# A nanobody against the arginine repressor

The target is the arginine repressor of Gammaproteobacteria: MTQAKLLAAFKALLKEERYGSQGEIVEALKQQGFSNVSQSKVSRMLSKHGAVRTRNAKQEMVYCLPAEISVPSAKAPLNQLVLDIQHNDVMVIIRTSPGAAQLIARLLDSVGKKEGVLGTIAGDDTIFIAPLKVSEIDFTLEKVKSLFEAHSVVPDNAE

The starting nanobody, numbered sequentially rather than by an antibody scheme: QVQLQESGGGLVQAGGSLRLSCAASGNISSIRSMGWYRQAPGKEREFVAGIYKTRTYYADSVKGRFTISRDNAKNTVYLQMNSLKPEDTAVYYCAAFPRGSISSYWGQGTQVTVSS

Predicted complex (target, then binder):
Amino acid sequence: MTQAKLLAAFKALLKEERYGSQGEIVEALKQQGFSNVSQSKVSRMLSKHGAVRTRNAKQEMVYCLPAEISVPSAKAPLNQLVLDIQHNDVMVIIRTSPGAAQLIARLLDSVGKKEGVLGTIAGDDTIFIAPLKVSEIDFTLEKVKSLFEAHSVVPDNAE
Amino acid sequence: QVQLQESGGGLVQAGGSLRLSCAASGNISSIRSMGWYRQAPGKEREFVAGIYKTRTYYADSVKGRFTISRDNAKNTVYLQMNSLKPEDTAVYYCAAFPRGSISSYWGQGTQVTVSS
């Protein structure tokens, strides 16, 4: 068995969106003939390839590869991953689908200080965004919201 | 509800000046900050200038040329645009941001065209 064949089988399993535990992934790989695979190996492969947990069509939390989750651009519709955007006059807070916060936070860091974002901290489903200056929080919030509106100038008056 | 009405747009030659106005009506006491945004054809809406209390903020591309100001007696925000360039051609939108809400209010926009 080559490393390339193992990696391909692993990626195929995650594409099925049916496996919620590392043990399940290990057993599925063993049934495909990869008898030497360990949970330690699977854990390292999940981490190395950026696997995330998400809800499948049956509402089960499963591992998947974010092959369709690229670094977001202002033209990409991302509202399915972003559940809520609020601020408390000091920080902007984003709630996301489970496992999506780290990916979205990397986009926000690429926007940077020139767009009013000093930095971000992301957990599993929550992002805290520090504005460059607190007095600019309204303009920072509007910038963050625009990243998830697919780059249209749509007045909020309709909402 | 807050209604915003922009005025003062038009055609001007490069190097010229325009003054945009944004009159606010309705529940204006809830507004924390106001700003100007612009959108050129084929481009994303971008921040131009903002005002919060006495503090003003400007995009780098307009610093030194544009000035935002506020007349609280008239509930009106102004954008003085000097040394205009063809790159300033866009629809200019007034925005208002209420206290305690993530919603924002927007005007209908006013066209500014700067000819070379």

Every structure and every effect on binding described here is a computational prediction, not a measurement.

## The binder's CDR3 loop

Round 1 introduces F97H. Next to the parent sequence, meaning the best design so far, this variant is predicted to bind about equally well. The binder's Phe97, in CDR3, lies against Asp138, Phe139 and Glu142 on a target helix, and histidine meets the same residues.

Nearby contacts are traded. Among the changes, binder Phe47 reaches target Lys143 and the backbone of binder Gly100 hydrogen-bonds to target Asp89, while the hydrogen bonds from binder Arg32 to target His87 and from binder Glu44 to target His151 disappear. A smaller, more polar ring seems able to fill this site, with no net benefit in this setting. The parent sequence stands.

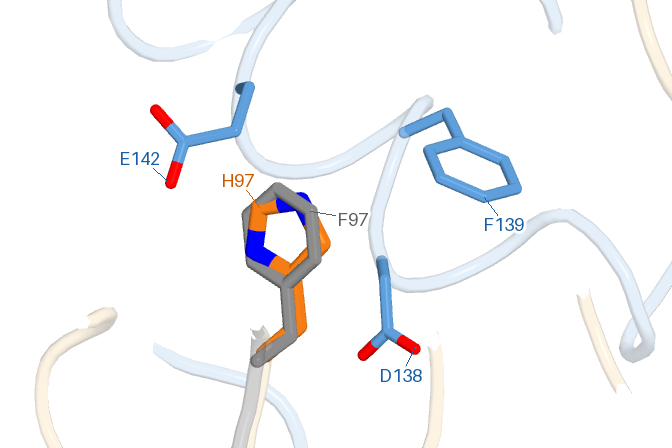
F97H beside target Asp138, Phe139 and Glu142, with the old side chain in gray, the new one in orange and the target's residues in blue. Throughout, dashed lines are the polar contacts of just the one model drawn; some don't hold up in repeat predictions, and the text doesn't count them.

Round 2 makes S103T, further along CDR3. Set against the parent sequence, the variant is a weaker binder in the prediction. Binder Ser103 has no lasting contact with the target, and with threonine the nanobody cannot be placed reliably, so contacts do not explain the loss. A side chain branched at its beta carbon may alter the shape of the loop. Serine stays.

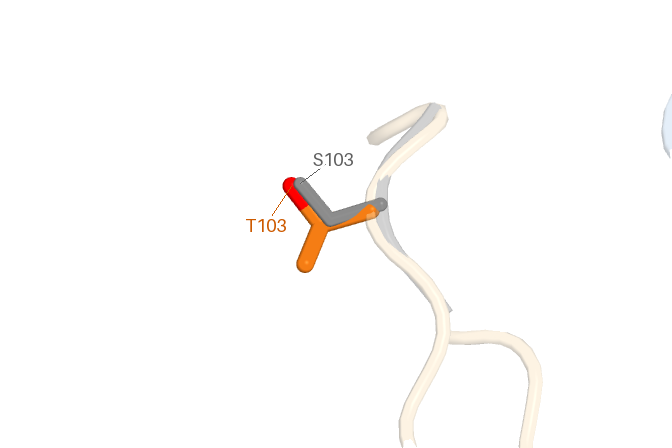
S103T laid onto the parent's pose, with no target residue near enough to draw.

## CDR1, CDR2 and the start of the target helix

Round 3 brings Y57S, under which the predicted affinity moves upward. Binder Tyr57, in CDR2, hydrogen-bonds to target Ser135 and rests against Ser135, Glu136 and Phe139. Serine has a smaller footprint, touching target Glu136 and hydrogen-bonding to it instead. Elsewhere, binder Glu44 loses its hydrogen bond to target His151.

A carboxylate is a good acceptor for a hydroxyl group, and a short side chain may offer that hydroxyl without having to fit a bulky ring against the target loop. Y57S enters the parent sequence.

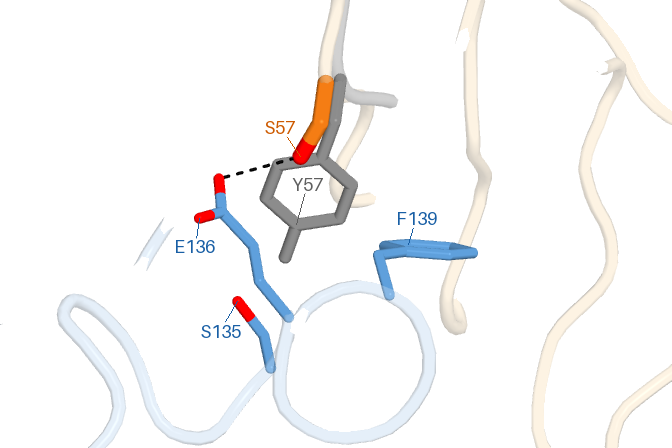
Y57S with target Ser135, Glu136 and Phe139.

Round 4 tests G35T, and the variant is computed to bind far less tightly than the parent sequence. Binder Gly35, in CDR1, only grazes target Phe139. With threonine there, no dependable arrangement of the complex emerges. Glycine has no side chain, so it plausibly leaves room that the target's ring or the neighbouring binder residues need. The mutation is dropped.

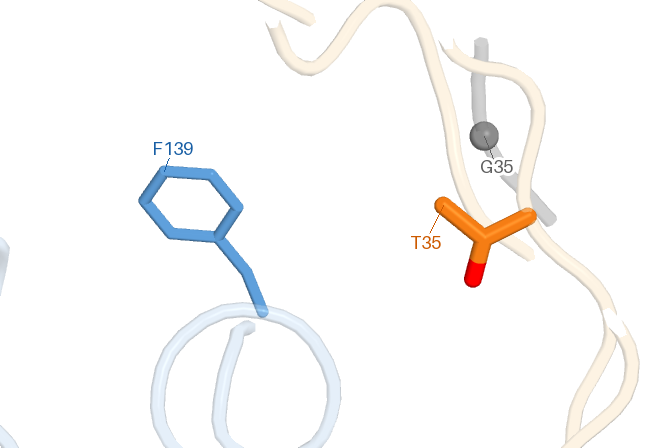
G35T next to target Phe139.

Round 5 makes R32N, also in CDR1. Next to the parent sequence, this variant is predicted to bind much worse. Binder Arg32 forms salt bridges with target Asp89 and Asp138 and a hydrogen bond with target His87, tying the strand and its adjoining loop to the helix. The position of the variant on the target is uncertain. Asparagine can form hydrogen bonds, but it is short and neutral, and probably cannot bridge these acidic groups. Arginine is retained.

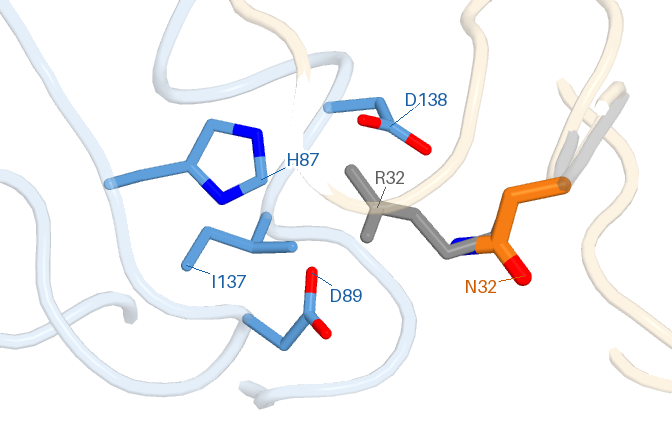
R32N laid onto the parent's pose, among target His87, Asp89, Ile137 and Asp138.

## The target strand and the helix face

Round 6 introduces I102N in CDR3. Set against the parent sequence, the variant is a stronger predicted binder. Binder Ile102 lies against target Ile85, Gln86 and Leu141, while its backbone hydrogen-bonds to target Lys145. Asparagine gives up Ile85, keeps the rest, and adds hydrogen bonds to target Gln86 and the backbone of target His87. The neighbouring binder Ser101 loses its own backbone bond to His87.

The likely advantage is that an amide can pair with polar groups along the strand, which a hydrocarbon side chain can only cover. I102N is carried forward.

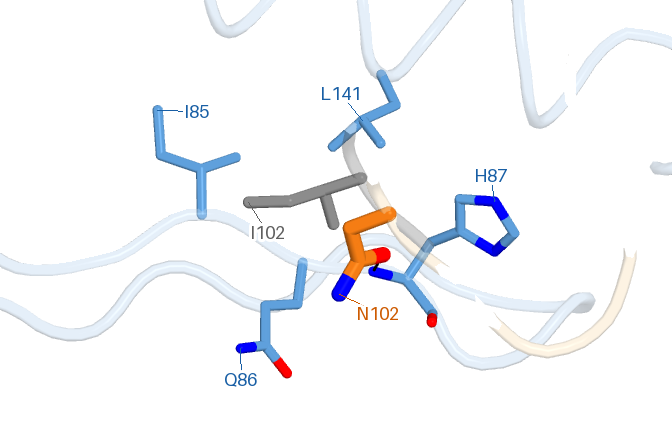
I102N with target Ile85, Gln86, His87 and Leu141.

Round 7 tries S33T, and the modelled affinity moves downward. Binder Ser33, in CDR1, hydrogen-bonds to target Asp138. Threonine preserves that bond and also presses against target Asp138 and Phe139. Added contact is not necessarily favorable contact: the extra methyl group may crowd the helix or strain the geometry of the hydroxyl. The parent sequence keeps serine.

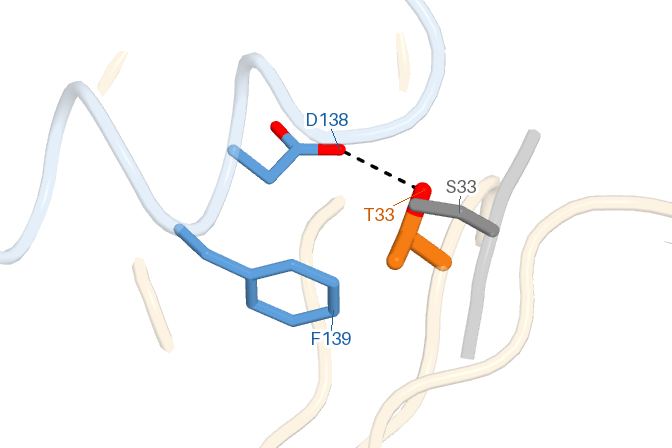
S33T beside target Asp138 and Phe139.

Round 8 repeats F97H, now in a binder carrying Ser57 and Asn102. The variant is expected to bind about as tightly as the parent sequence. Either ring again sits against target Asp138, Phe139 and Glu142. Binder Phe47 gains contact with target Lys143, while binder Asn102 loses contact with target Leu141, and these changes may offset each other. The mutation is not adopted here.

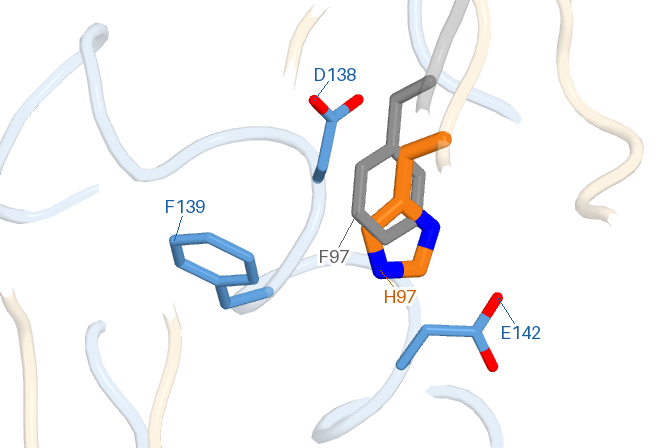
F97H against target Asp138, Phe139 and Glu142.

Round 9 makes I51V in CDR2. Compared with the parent sequence, the variant binds about equally well in the prediction. Binder Ile51 makes only glancing contact with target Phe139, and the same is true of valine. Shortening a hydrophobic side chain so marginal to the interface appears to matter little, and isoleucine remains.

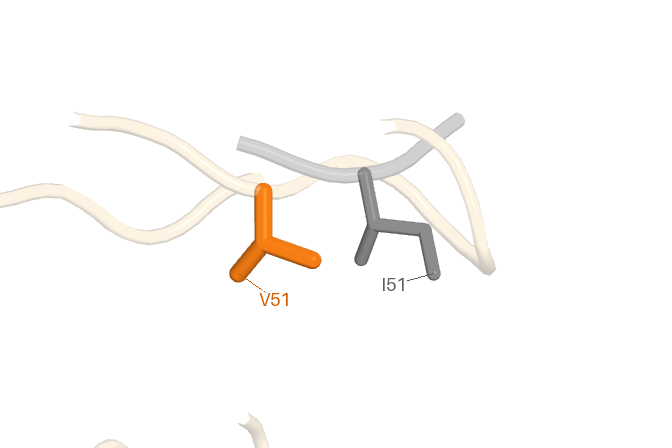
I51V, with no target residue close enough to be shown.

Round 10 tests R32Y. Set against the parent sequence, this variant is predicted to be a far weaker binder. The mutation removes the arginine that links target His87, Asp89 and Asp138, and no trustworthy model of the new complex results. Tyrosine is large and can donate a hydrogen bond, but it cannot form those salt bridges. Together with the asparagine result, this suggests that the site needs positive charge at the end of a long side chain. Binder Arg32 stays.

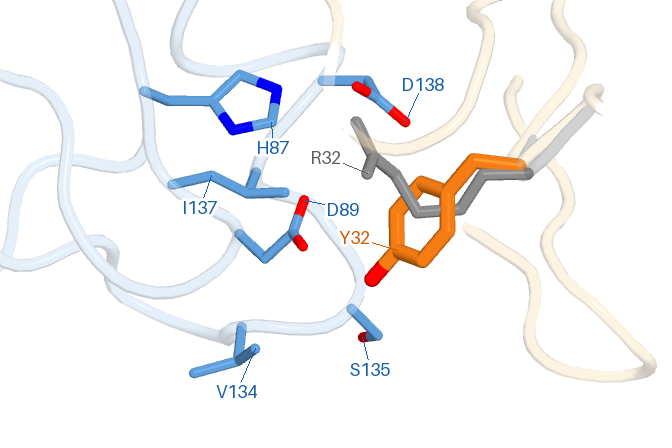
R32Y laid onto the parent's pose, with target residues including His87, Asp89 and Asp138.

Round 11 combines S33T/G35R/I51V, under which the computed affinity falls steeply. In the parent sequence, binder Ser33 bonds to target Asp138, while binder Gly35 and Ile51 just brush target Phe139. The variant cannot be positioned with any certainty.

Alone, S33T lowers predicted binding and I51V is neutral, whereas G35R has no separate test. Arginine in the space left by a glycine is a reasonable suspect, given the result with G35T, but the loss cannot be assigned to any one mutation. None is kept.

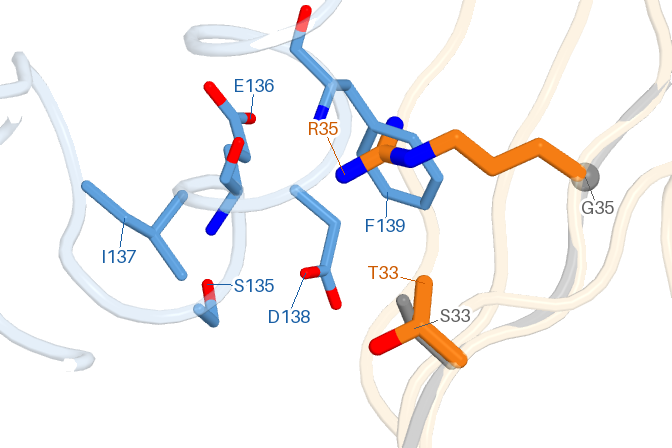
S33T and G35R laid onto the parent's pose, beside target Ser135 through Phe139.

## Binder loops around the target helix

Round 12 introduces R55F in CDR2, and the variant is predicted to bind more tightly than the parent sequence. Binder Arg55 leans on target Ser135, and phenylalanine does likewise, so the contacts offer no clear explanation. This arginine makes no salt bridge with the target, and it may help simply to remove a flexible, charged group from the spot. R55F joins the parent sequence.

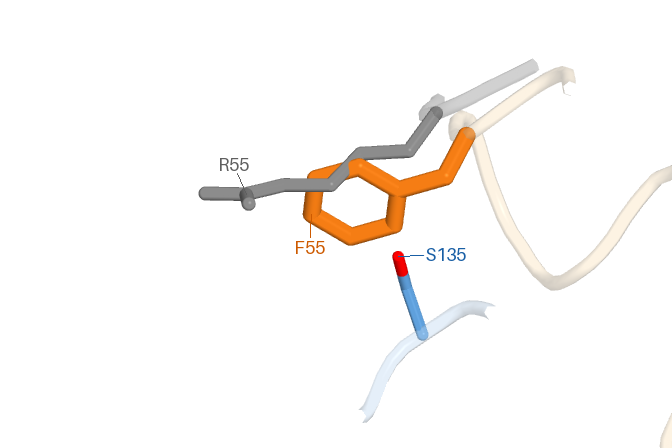
R55F next to target Ser135.

Round 13 makes S101T in CDR3. Next to the parent sequence, the variant is modelled as binding about equally well. Neither serine nor threonine holds a steady contact with the target from this binder position. The substitution that lowers predicted binding at binder position 103 is thus tolerated two residues away, perhaps because the loop has more room here. The parent sequence is unchanged.

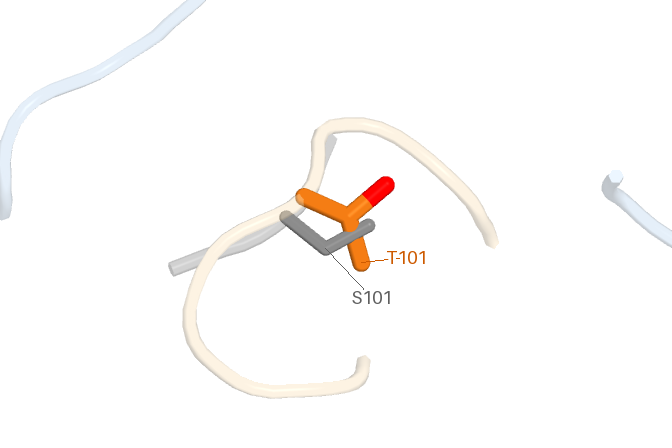
S101T, with no target residue within drawing distance.

Round 14 tries T54E in CDR2. Set against the parent sequence, the variant is a roughly equivalent binder by prediction. Binder Thr54 does not consistently reach the target, and neither does glutamate. The new negative charge presumably lies too far from the target's acidic residues to be strongly repelled. Threonine is kept.

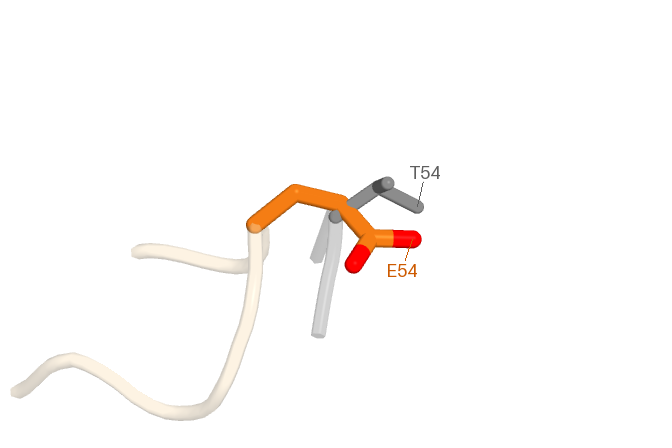
T54E, with no target residue near enough to appear.

Round 15 brings S33Y, and the predicted affinity drops sharply. The small CDR1 serine that bonds to target Asp138 gives way to a large ring, and the nanobody no longer settles into a reliable position. Tyrosine has a hydroxyl too, but carries it much farther from the backbone. With threonine unfavorable and tyrosine far more so, the site appears to be limited by space. Binder Ser33 remains.

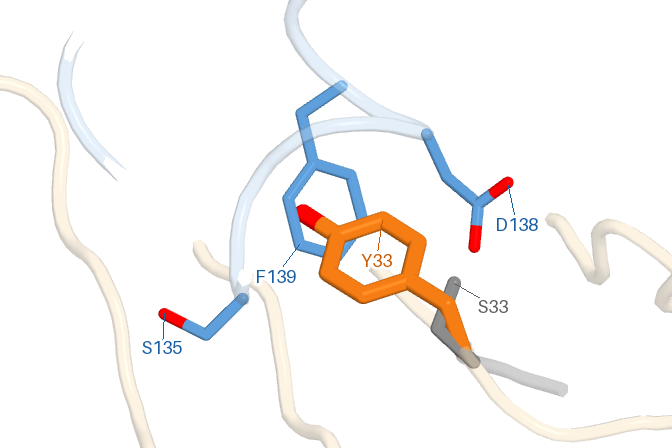
S33Y laid onto the parent's pose, with target Ser135, Asp138 and Phe139.

## CDR2 and CDR3 along the helix

Round 16 combines F55G/F97H/P98L, and the variant is computed to bind more tightly than the parent sequence. In CDR2, glycine gives up the contact that binder Phe55 makes with target Ser135. In CDR3, His97 meets target Asp138, Phe139 and Glu142 just as phenylalanine does, and neither proline nor leucine at binder position 98 steadily touches the target.

The nanobody as a whole shifts, however. Its framework residue Arg45 gains a salt bridge with target Glu149 and a contact with target Pro155. Binder Arg32 recovers its hydrogen bond to target His87, which is absent in the immediate parent, while binder Asn102 loses its backbone bond to target Lys145. The benefit may come from this new seating, although the round cannot show which mutation is responsible. All three are carried forward.

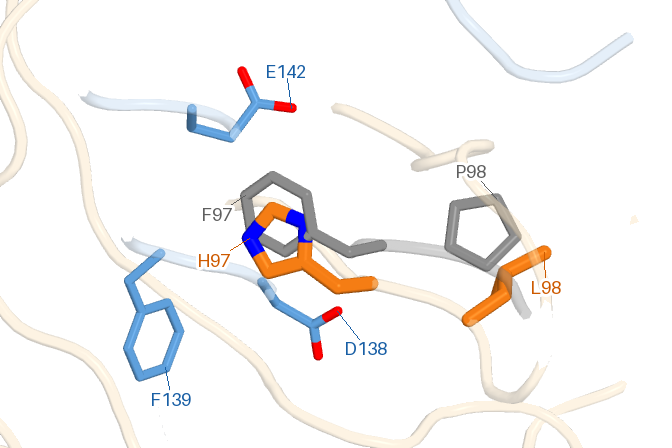
F97H and P98L with target Asp138, Phe139 and Glu142.

Round 17 makes the reversion H97F. Next to the parent sequence, this variant is predicted to bind worse. Both rings touch target Asp138, Phe139 and Glu142, but with phenylalanine, binder Phe47 loses target Lys143 and binder Ser57 loses target Phe139, while binder Asn102 regains target Leu141.

This isolates a contribution from His97 in a binder carrying Gly55 and Leu98. Because the same exchange is neutral in rounds 1 and 8, the advantage of histidine seems to depend on its surroundings, possibly on the shifted seating. His97 stays.

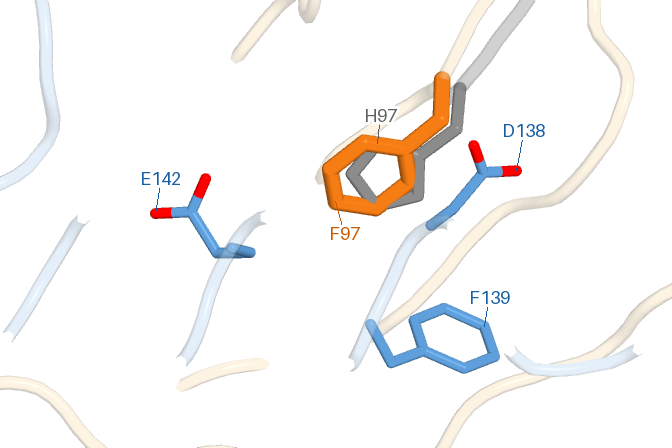
H97F beside target Asp138, Phe139 and Glu142.

## The interface as a whole

The best design is that of round 16, which differs from the start by R55G/Y57S/F97H/P98L/I102N. It is predicted to bind far better than the starting nanobody, and its interface is modelled with moderate confidence.

Its sequence is: QVQLQESGGGLVQAGGSLRLSCAASGNISSIRSMGWYRQAPGKEREFVAGIYKTGTSYADSVKGRFTISRDNAKNTVYLQMNSLKPEDTAVYYCAAHLRGSNSSYWGQGTQVTVSS

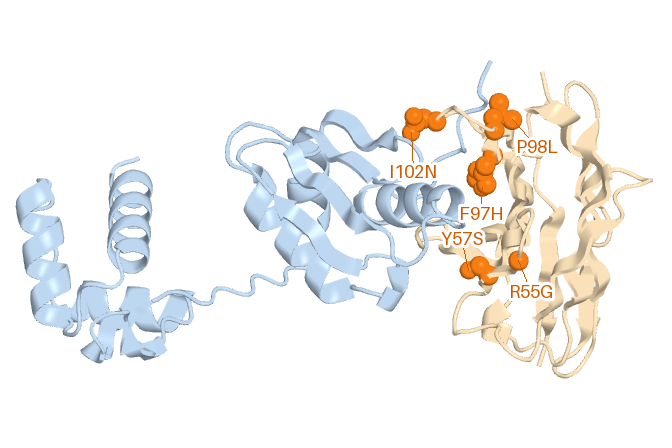
The final complex, with the target in pale blue, the binder in pale orange and the side chains that differ from the start as orange spheres.

The predictions favor a binder that meets the target's acidic residues with positive charges and hydrogen-bond donors, and surrounds target Phe139 with rings. Binder Arg32 pairs with target Asp89 and Asp138, and binder Arg45 with target Glu142 and Glu149. Binder Phe47, Tyr52 and His97 lie against target Phe139, binder Tyr37 and Trp106 meet target Glu142, and binder residues 103 to 106 run along target Pro155, Asn157 and Ala158. The roles of binder positions 37, 45, 47, 52 and 104 to 106 rest on modelled contacts alone, since no round mutates them.

Among the binder positions tested, the predictions favor arginine at 32, glycine at 35 and compact polar side chains at the hydrogen-bonding sites: serine at 33 for target Asp138, serine at 57 for target Glu136, and asparagine at 102 for the target strand at Gln86 and His87. Histidine is preferred at binder position 97 when Gly55 and Leu98 accompany it. The predictions disfavor neutral replacements for binder Arg32, added bulk at 33 or 35, and threonine at 103, while the substitutions tried alone at 51, 54 and 101 make little difference.